# Substitutions in a minibinder against PilT

The target is the twitching motility protein PilT from Bacillota, possibly a single domain of it.

Target sequence: MVRVIFGEKGTGNSKRIIQMANDSVDETQGSVVFIDAEGQYLFDLKHAIRFIDAGHYNINSPKMFYGFLAGIAAQDFDLQRIYVDGFRKLVKHPLNELEAMFAQIQDFADKSGIDIFIGVSEDGGEMPSYLKKYV

Starting binder: MTEEEVVEEAKELKKEIIPLSSSPRLKIVFEEAKKVGSIEFLQGFYAGIISSSNTVDKELLEEFKEALKKLLEELNQ

Here is the predicted structure of the unmutated complex.
Amino acid sequence: MVRVIFGEKGTGNSKRIIQMANDSVDETQGSVVFIDAEGQYLFDLKHAIRFIDAGHYNINSPKMFYGFLAGIAAQDFDLQRIYVDGFRKLVKHPLNELEAMFAQIQDFADKSGIDIFIGVSEDGGEMPSYLKKYV
Amino acid sequence: MTEEEVVEEAKELKKEIIPLSSSPRLKIVFEEAKKVGSIEFLQGFYAGIISSSNTVDKELLEEFKEALKKLLEELNQ
């Protein structure tokens, strides 16, 4: 399953996603991964959550981002949940060009038995209609 | 990143190898690599493998190499 947390920049989306990750630790039988691309230095993440700094890996396209999630899943047989903060710092393509990427990730998540939560912060733009099914 | 760069980074993973049995997720991942047909997907995939800060299984590296080889053959077709 893929879910998008959509909001404007500076409206607390990072705080929401961190809280969602922390709340899931006791309810998740498998491991929880938190991927950060915002470049924050300190997080109030529970120690059970595995933190990944996406800024180290030069992820800069939709296909590269999809591959990144797939590689994380390949390394962790117990992976159940992925939380992504700062997605728009990685993939700067217009949101209306990303429908195929979200469909591919949705199909992969369903087949892999993984839940993926992606924070999408966008200034002044309307949410593309295709994204509504993930919100 | 070029084909050679992707292959070279995969080889660096050999230095820290752990046992990794085949899993349904690994099969799904390599089928997706064939389907996507893109070097960018493999670049991201390699980054995802190494992001865990643990060692990577030798079998996973060999399957990654085979997926890369097939993608390159398809791109040359």
């Amino acid at each position: 399953m893929v879910r998008v947390i959509f909001g404007e920049k500076g409206t607390g989306n990072s705080k929401r996603i961190i809280q969602m990750a922390n709340d899931s630790v006791d309810e998740t039988q498998g491991s929880v991964v938190f991927i950060d691309a915002e470049g924050q230095y300190l997080f109030d993440l529970k120690h059970a959550i595995r933190f990944i700094d996406a800024g180290h890996y030069n992820i800069n396209s939709p296909k590269m981002f999809y591959g990144f999630l797939a590689g994380i899943a390949a390394q962790d047989f117990d992976l159940q949940r992925i939380y992504v903060d700062g997605f728009r710092k990685l993939v700067k393509h217009p949101l209306n060009e990303l429908e195929a990427m979200f469909a591919q990730i949705q199909d992969f998540a369903d087949k892999s038995g993984i839940d993926i939560f992606i924070g999408v912060s966008e200034d002044g733009g309307e949410m593309p209609s295709y994204l509504k099914k993930y919100v | 990143m070029t084909e050679e760069e992707v292959v070279e980074e995969a080889k660096e993973l050999k230095k820290e190898i752990i046992p990794l049995s085949s899993s349904p997720r690994l099969k799904i991942v390599f089928e997706e690599a064939k389907k996507v047909g893109s070097i960018e997907f493999l670049q991201g995939f390699y980054a995802g493998i190494i992001s865990s800060s643990n060692t990577v299984d030798k079998e996973l590296l060999e399957e990654f190499k085979e997926a890369l080889k097939k993608l390159l053959e398809e791109l040359n077709q």

All structures and outcomes below are predictions from a structural model, plausible but not checked by measurement.

## Trial 1: S21F/G48I

In the starting binder, the initial reference, loop residue S21 has no steady target contact, and G48 in helix 3 grazes target F68, G71, I72 and Q75. With S21F/G48I, predicted binding goes down. F21 also makes no steady contact. I48 packs against target I52, Y57, F68, G71 and I72, but binder G44, A47 and I50 lose contacts, suggesting that the added bulk displaces the helix.

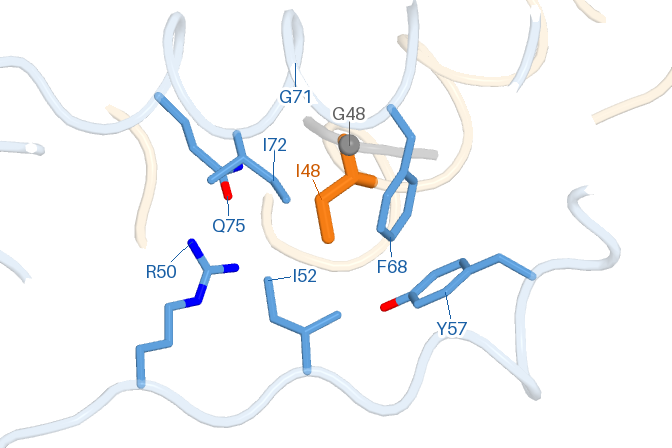
G48I near target I52, Y57, F68, G71 and I72, with the old side chain gray, the new one orange and target residues blue. The close-ups each come from a single predicted structure, whose polar contacts are dashed; the text follows the consensus of the predictions, so the two can differ.

## Trial 2: I49T/S52D

Binder I49 in helix 3 rests on target G71, and loop residue S52 hydrogen-bonds to target R50. Following I49T/S52D, the modelled complex is less stable. T49 still meets G71, while D52 bonds to R50 through the backbone and forms no salt bridge. A more polar position 49 and an unpaired charge may both contribute.

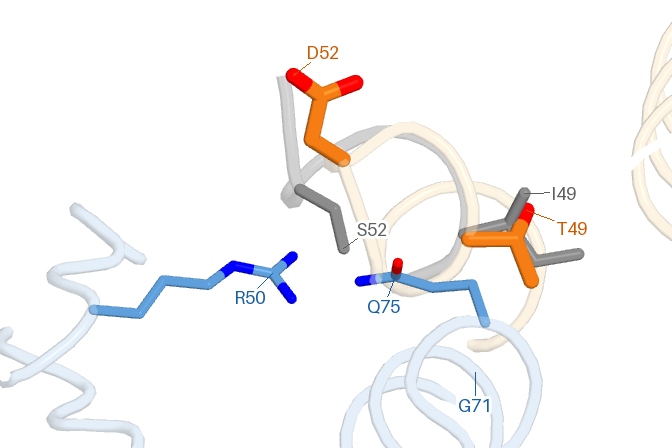
S52D and I49T with target R50, G71 and Q75.

## Trial 3: I28S/F45H

Binder I28 in helix 2 packs against target F108 and K111. F45 in helix 3 covers target G67, A70, G71 and A74, with a backbone hydrogen bond to G67. There is reason to expect that I28S/F45H weakens binding. S28 has no steady contact, and H45 keeps the bond but loses A74. Both substitutions put polar groups against largely nonpolar surface, a likely cost.

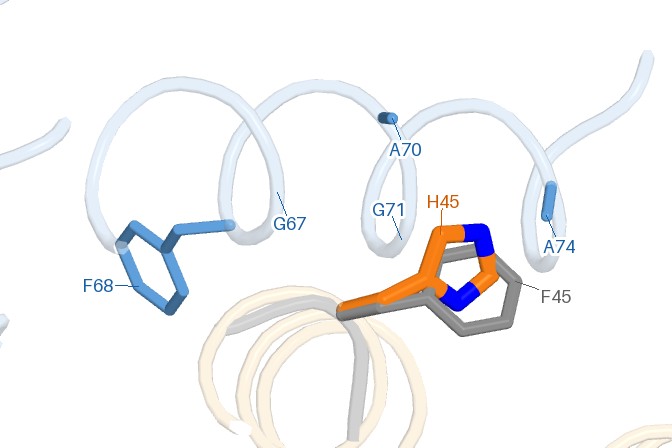
F45H with target G67, A70, G71 and A74.

## Trial 4: K35E/F41E

Binder K35 in helix 2 lies near the like-charged target K111, and F41 in helix 3 packs on target Y66, G67 and A70. K35E/F41E is predicted to give a looser binder than the reference. E35 removes the repulsion but finds no steady partner. E41 touches target K63 and Y66 and hydrogen-bonds to Q104, leaving G67 and A70. Lost aromatic packing probably outweighs the polar gains.

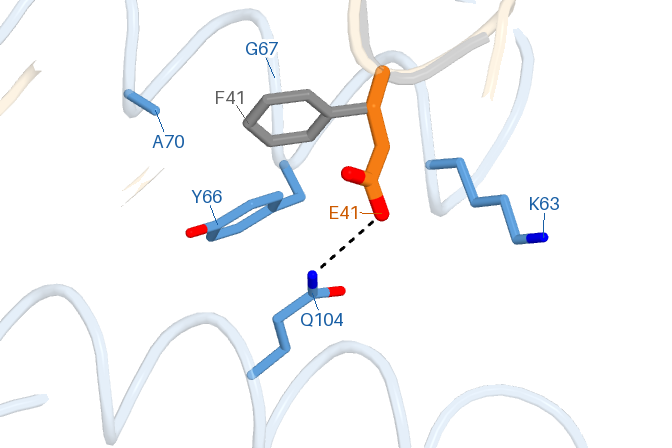
F41E with target K63, Y66, G67, A70 and Q104.

## Trial 5: F45L/A67K

Binder F45 lies across target G67, A70, G71 and A74, whereas binder A67 in helix 4 has no steady target contact. When F45L/A67K is introduced, predicted binding improves, and this variant becomes the reference. L45 keeps the backbone bond to target G67 but packs only on A70, and K67 stays off the interface. The contacts do not explain the gain, and neither substitution can be credited alone.

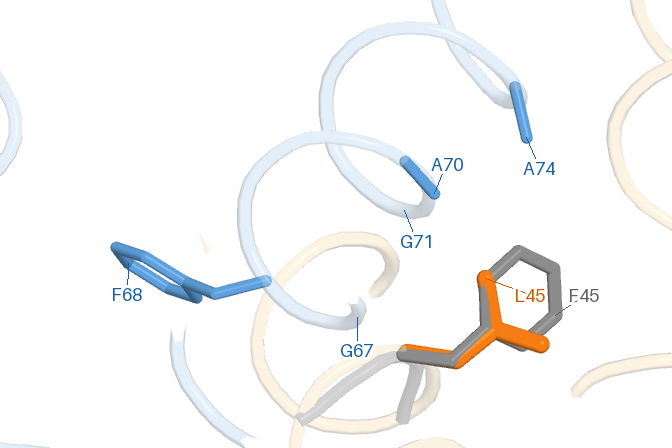
F45L with target G67, A70, G71 and A74.

## Trial 6: A47G/V56I

Binder A47 in helix 3 packs on target Y57 and F68, and loop residue V56 on target F77. The predicted grip of the A47G/V56I variant neither tightens nor loosens, so the reference stands. G47 only brushes the two rings, I56 shifts to target Q75, and binder S23 picks up F77. Small losses and gains may cancel.

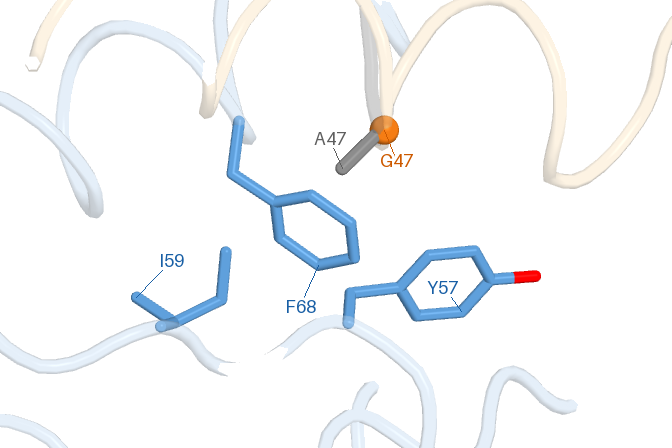
A47G with target Y57, I59 and F68.

## Trial 7: S52L/V56I

Binder S52 hydrogen-bonds to and packs against target R50, while V56 touches target F77. With S52L/V56I, predicted binding stays put, and neither substitution is kept. L52 gives up the bond but packs on target R50, I52 and Q75, and I56 grazes Q75. The added packing may offset the lost interactions.

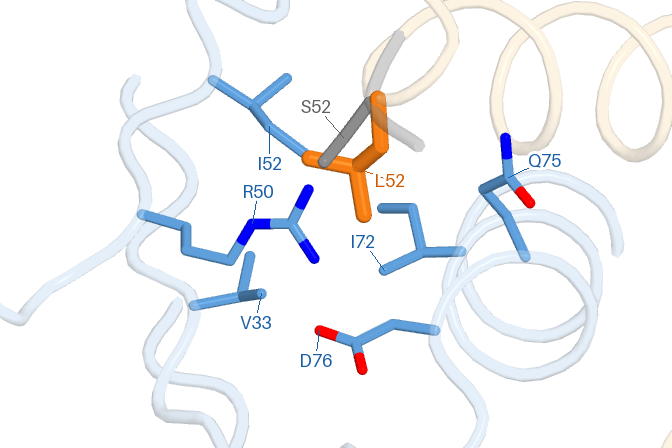
S52L with target R50, I52 and Q75.

## Trial 8: V36I/G44M

Binder loop residue V36 packs on target K63 and Y66, and G44 in helix 3 forms a backbone hydrogen bond with target F68. Following V36I/G44M, the modelled complex is about equally stable, leaving the reference unchanged. I36 retains only Y66. M44 packs on target M64, G67 and F68, but the backbone bonds from binder positions 44 and 45 disappear. Side-chain packing apparently compensates for a less close backbone approach.

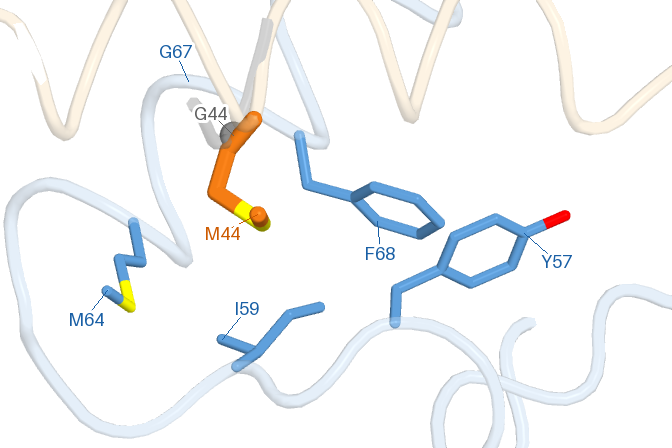
G44M with target M64, G67 and F68.

## Trial 9: E3L/L61Q

Binder E3 in helix 1 just reaches target K63, and L61 in helix 4 packs on target Q75. There is reason to expect that E3L/L61Q makes binding neither stronger nor weaker, and it is not retained. Neither new residue holds a steady contact, although binder S52 now packs on Q75. Both positions appear peripheral.

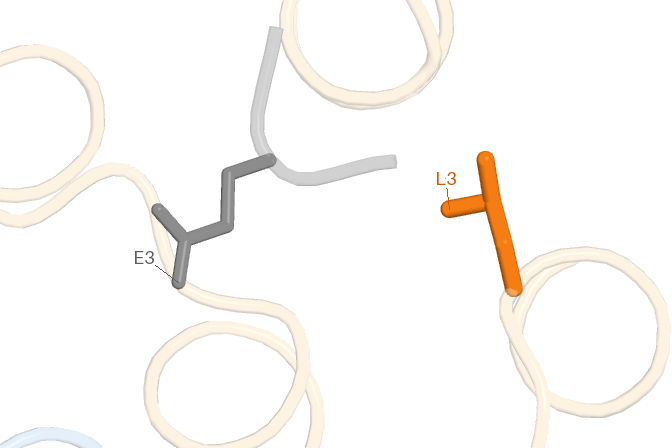
E3L, with the old binder laid onto the new pose and no target residue close enough to draw.

## Trial 10: V29I/L45V

Binder V29 in helix 2 packs on target A70, A74 and F108. L45 touches target A70 and bonds to the G67 backbone. The V29I/L45V variant is predicted to be a looser binder than the reference. I29 keeps the same partners, while V45 keeps the bond but trades A70 for packing on G67. Valine's short reach and modest helix propensity may be responsible, though crowding by I29 is also possible.

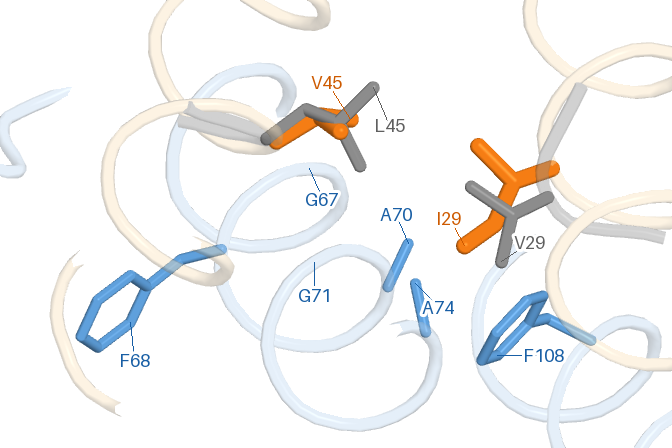
L45V and V29I with target G67, A70, A74 and F108.

## Trial 11: V29L/E40S

Binder V29 sits against target A70, A74 and F108, and E40 in helix 3 lightly touches target S61, K63 and M64. When V29L/E40S is introduced, predicted binding weakens. L29 loses F108, and S40 remains marginal. Binder E32 also loses its packing on target Y66, and S52 its bond to target R50. Together with trial 10, this suggests that valine fits position 29 better than larger side chains do.

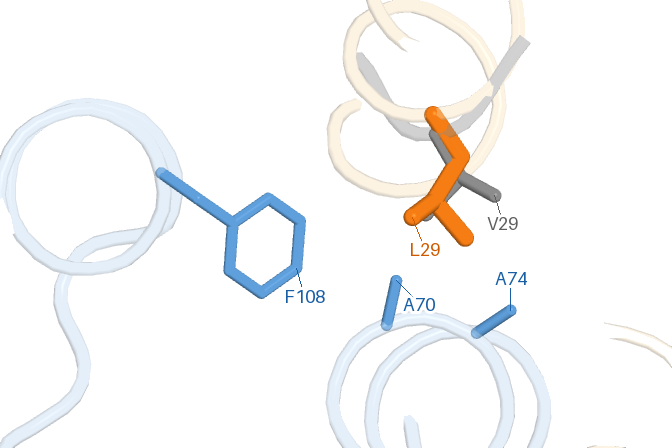
V29L with target A70, A74 and F108.

## Trial 12: R25M/I28T

Binder R25 in helix 2 packs on target A73 and F77 and hydrogen-bonds to the backbone of target D76, L79 and S112. I28 packs on target F108 and K111. The predicted grip of the R25M/I28T variant loosens. M25 packs on A73 and S112 without hydrogen bonds, and T28 retains only F108. Methionine cannot donate to backbone carbonyls as arginine does, which plausibly explains much of the loss.

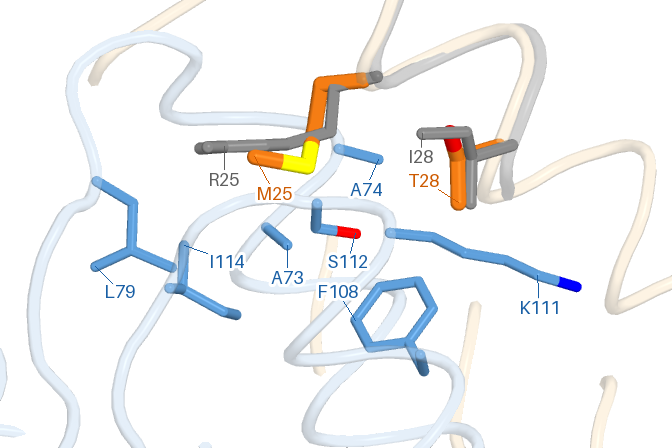
R25M and I28T with target A73, L79, F108, K111 and S112.

## Trial 13: L45F/I50S

In binder helix 3, L45 packs on target A70 and bonds to the G67 backbone, while I50 packs on target Y57. With L45F/I50S, predicted binding goes up sharply, and this variant becomes the reference. F45 spans target G67, A70 and G71, and S50 only skims Y57. Helix 2 resettles: binder I28 moves from target F108 to S112, V29 gains A73, and E32 exchanges Y66 for F108.

The flat ring probably suits this glycine-rich surface. However, the starting binder also has F45, so the advantage over it must come from I50S, A67K or both.

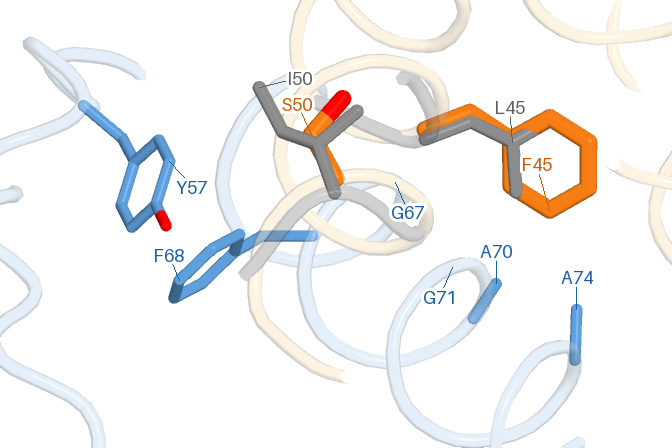
L45F and I50S with target Y57, G67, A70 and G71.

## Trial 14: G48H/N54G

Binder G48 grazes target F68, G71 and I72. Loop residue N54 packs on target R50, D76 and F77, hydrogen-bonds to D76, and makes backbone bonds with Q75 and F77. Following G48H/N54G, the modelled complex is far less stable. H48 packs on target I52, F68 and I72 and bonds to Y57, but G54 has no steady contact. Losing this loop anchor is a likely cause, and bulk at position 48 may add to it, as in trial 1.

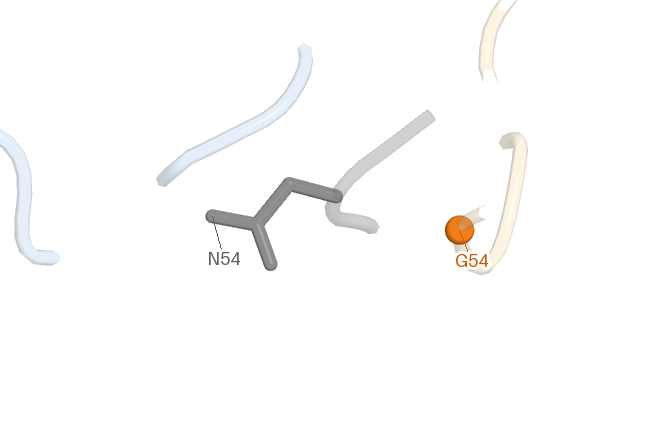
N54G, with the old binder laid onto the new pose and no target residue close enough to draw.

## Trial 15: R25H/K35I

Binder R25 packs on target A73, F77, L79 and I114 and bonds to the backbone of D76, L79 and S112. K35 lies near target K111. There is reason to expect that R25H/K35I makes binding much weaker. H25 bonds to the A73 and D76 backbone and touches F77, but loses L79, S112 and I114, while I35 has no steady contact. Histidine seems too short to fill the site, and removing the like-charge pairing does not compensate.

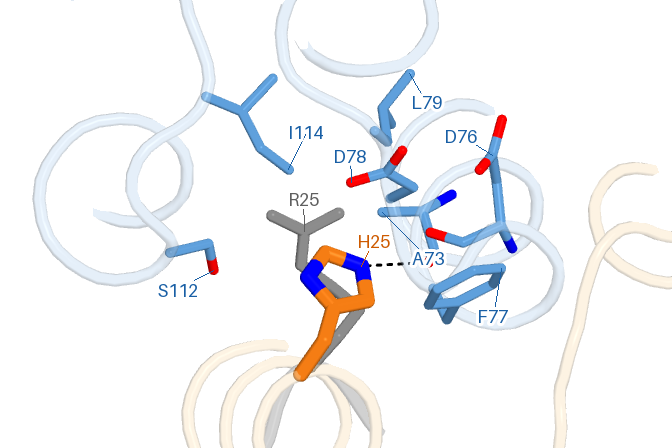
R25H with target A73, D76, F77, L79, S112 and I114.

## Trial 16: R25M/E40Q

Binder R25 bonds to the backbone of target D76, L79 and S112, and E40 packs on target K63. R25M/E40Q is expected to give a far looser binder than the reference. M25 packs on target A73, F77 and S112 but forms no hydrogen bonds. Q40 bonds to target S61, and binder I49 loses its contacts with target Q75. Every replacement of R25 accompanies a predicted loss, implicating the arginine, although it is never changed alone.

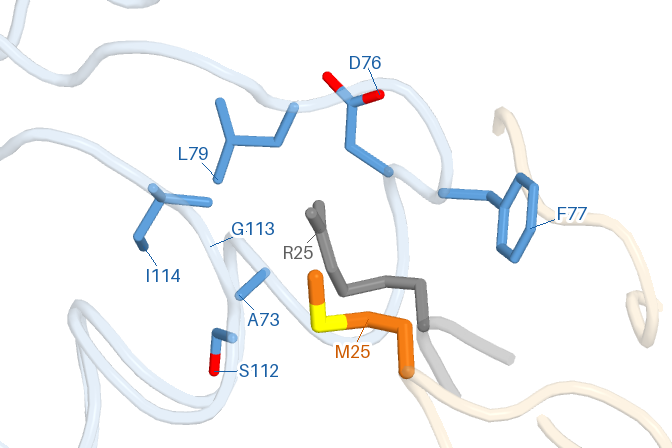
R25M with target A73, D76, F77, L79 and S112.

## What the target favors

The best design is that of trial 13. It differs from the start only by I50S and A67K, is predicted to bind far more strongly, and has a confidently modelled interface.

Final binder: MTEEEVVEEAKELKKEIIPLSSSPRLKIVFEEAKKVGSIEFLQGFYAGISSSSNTVDKELLEEFKEKLKKLLEELNQ

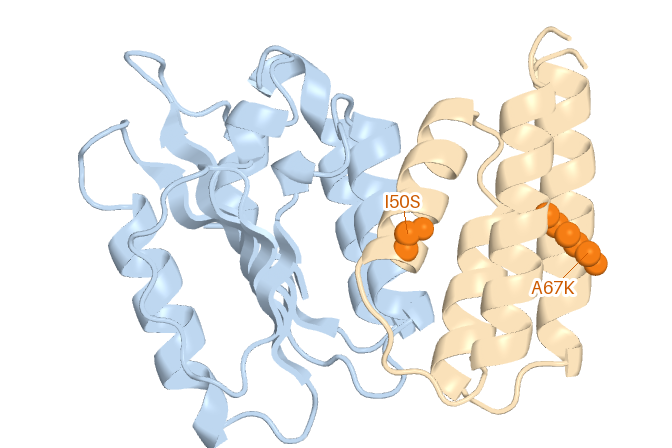
The final complex, with the target pale blue, the binder pale orange and the side chains that differ from the start as orange spheres.

The predictions favor two polar anchors on the binder: arginine at 25, reaching the backbone of target D76, L79 and S112, and asparagine at 54, bonding along target Q75 to F77. They also favor nonpolar cover of the target helix from Y66 to A74, supplied by binder F41, F45, I49 and a compact V29, with isoleucine at 28 beside target S112. Glycine at binder position 48 appears to let helix 3 lie close, and S50 and K67 are favored as a pair despite little direct contact.

Binder positions 3, 36, 44, 47, 56 and 61 seem more tolerant, as does leucine at 52. The predictions argue against replacing either anchor, enlarging binder positions 29 or 48, or placing polar side chains at 28, 41, 45 or 49. Because all substitutions come in pairs, these preferences for individual positions remain inferences.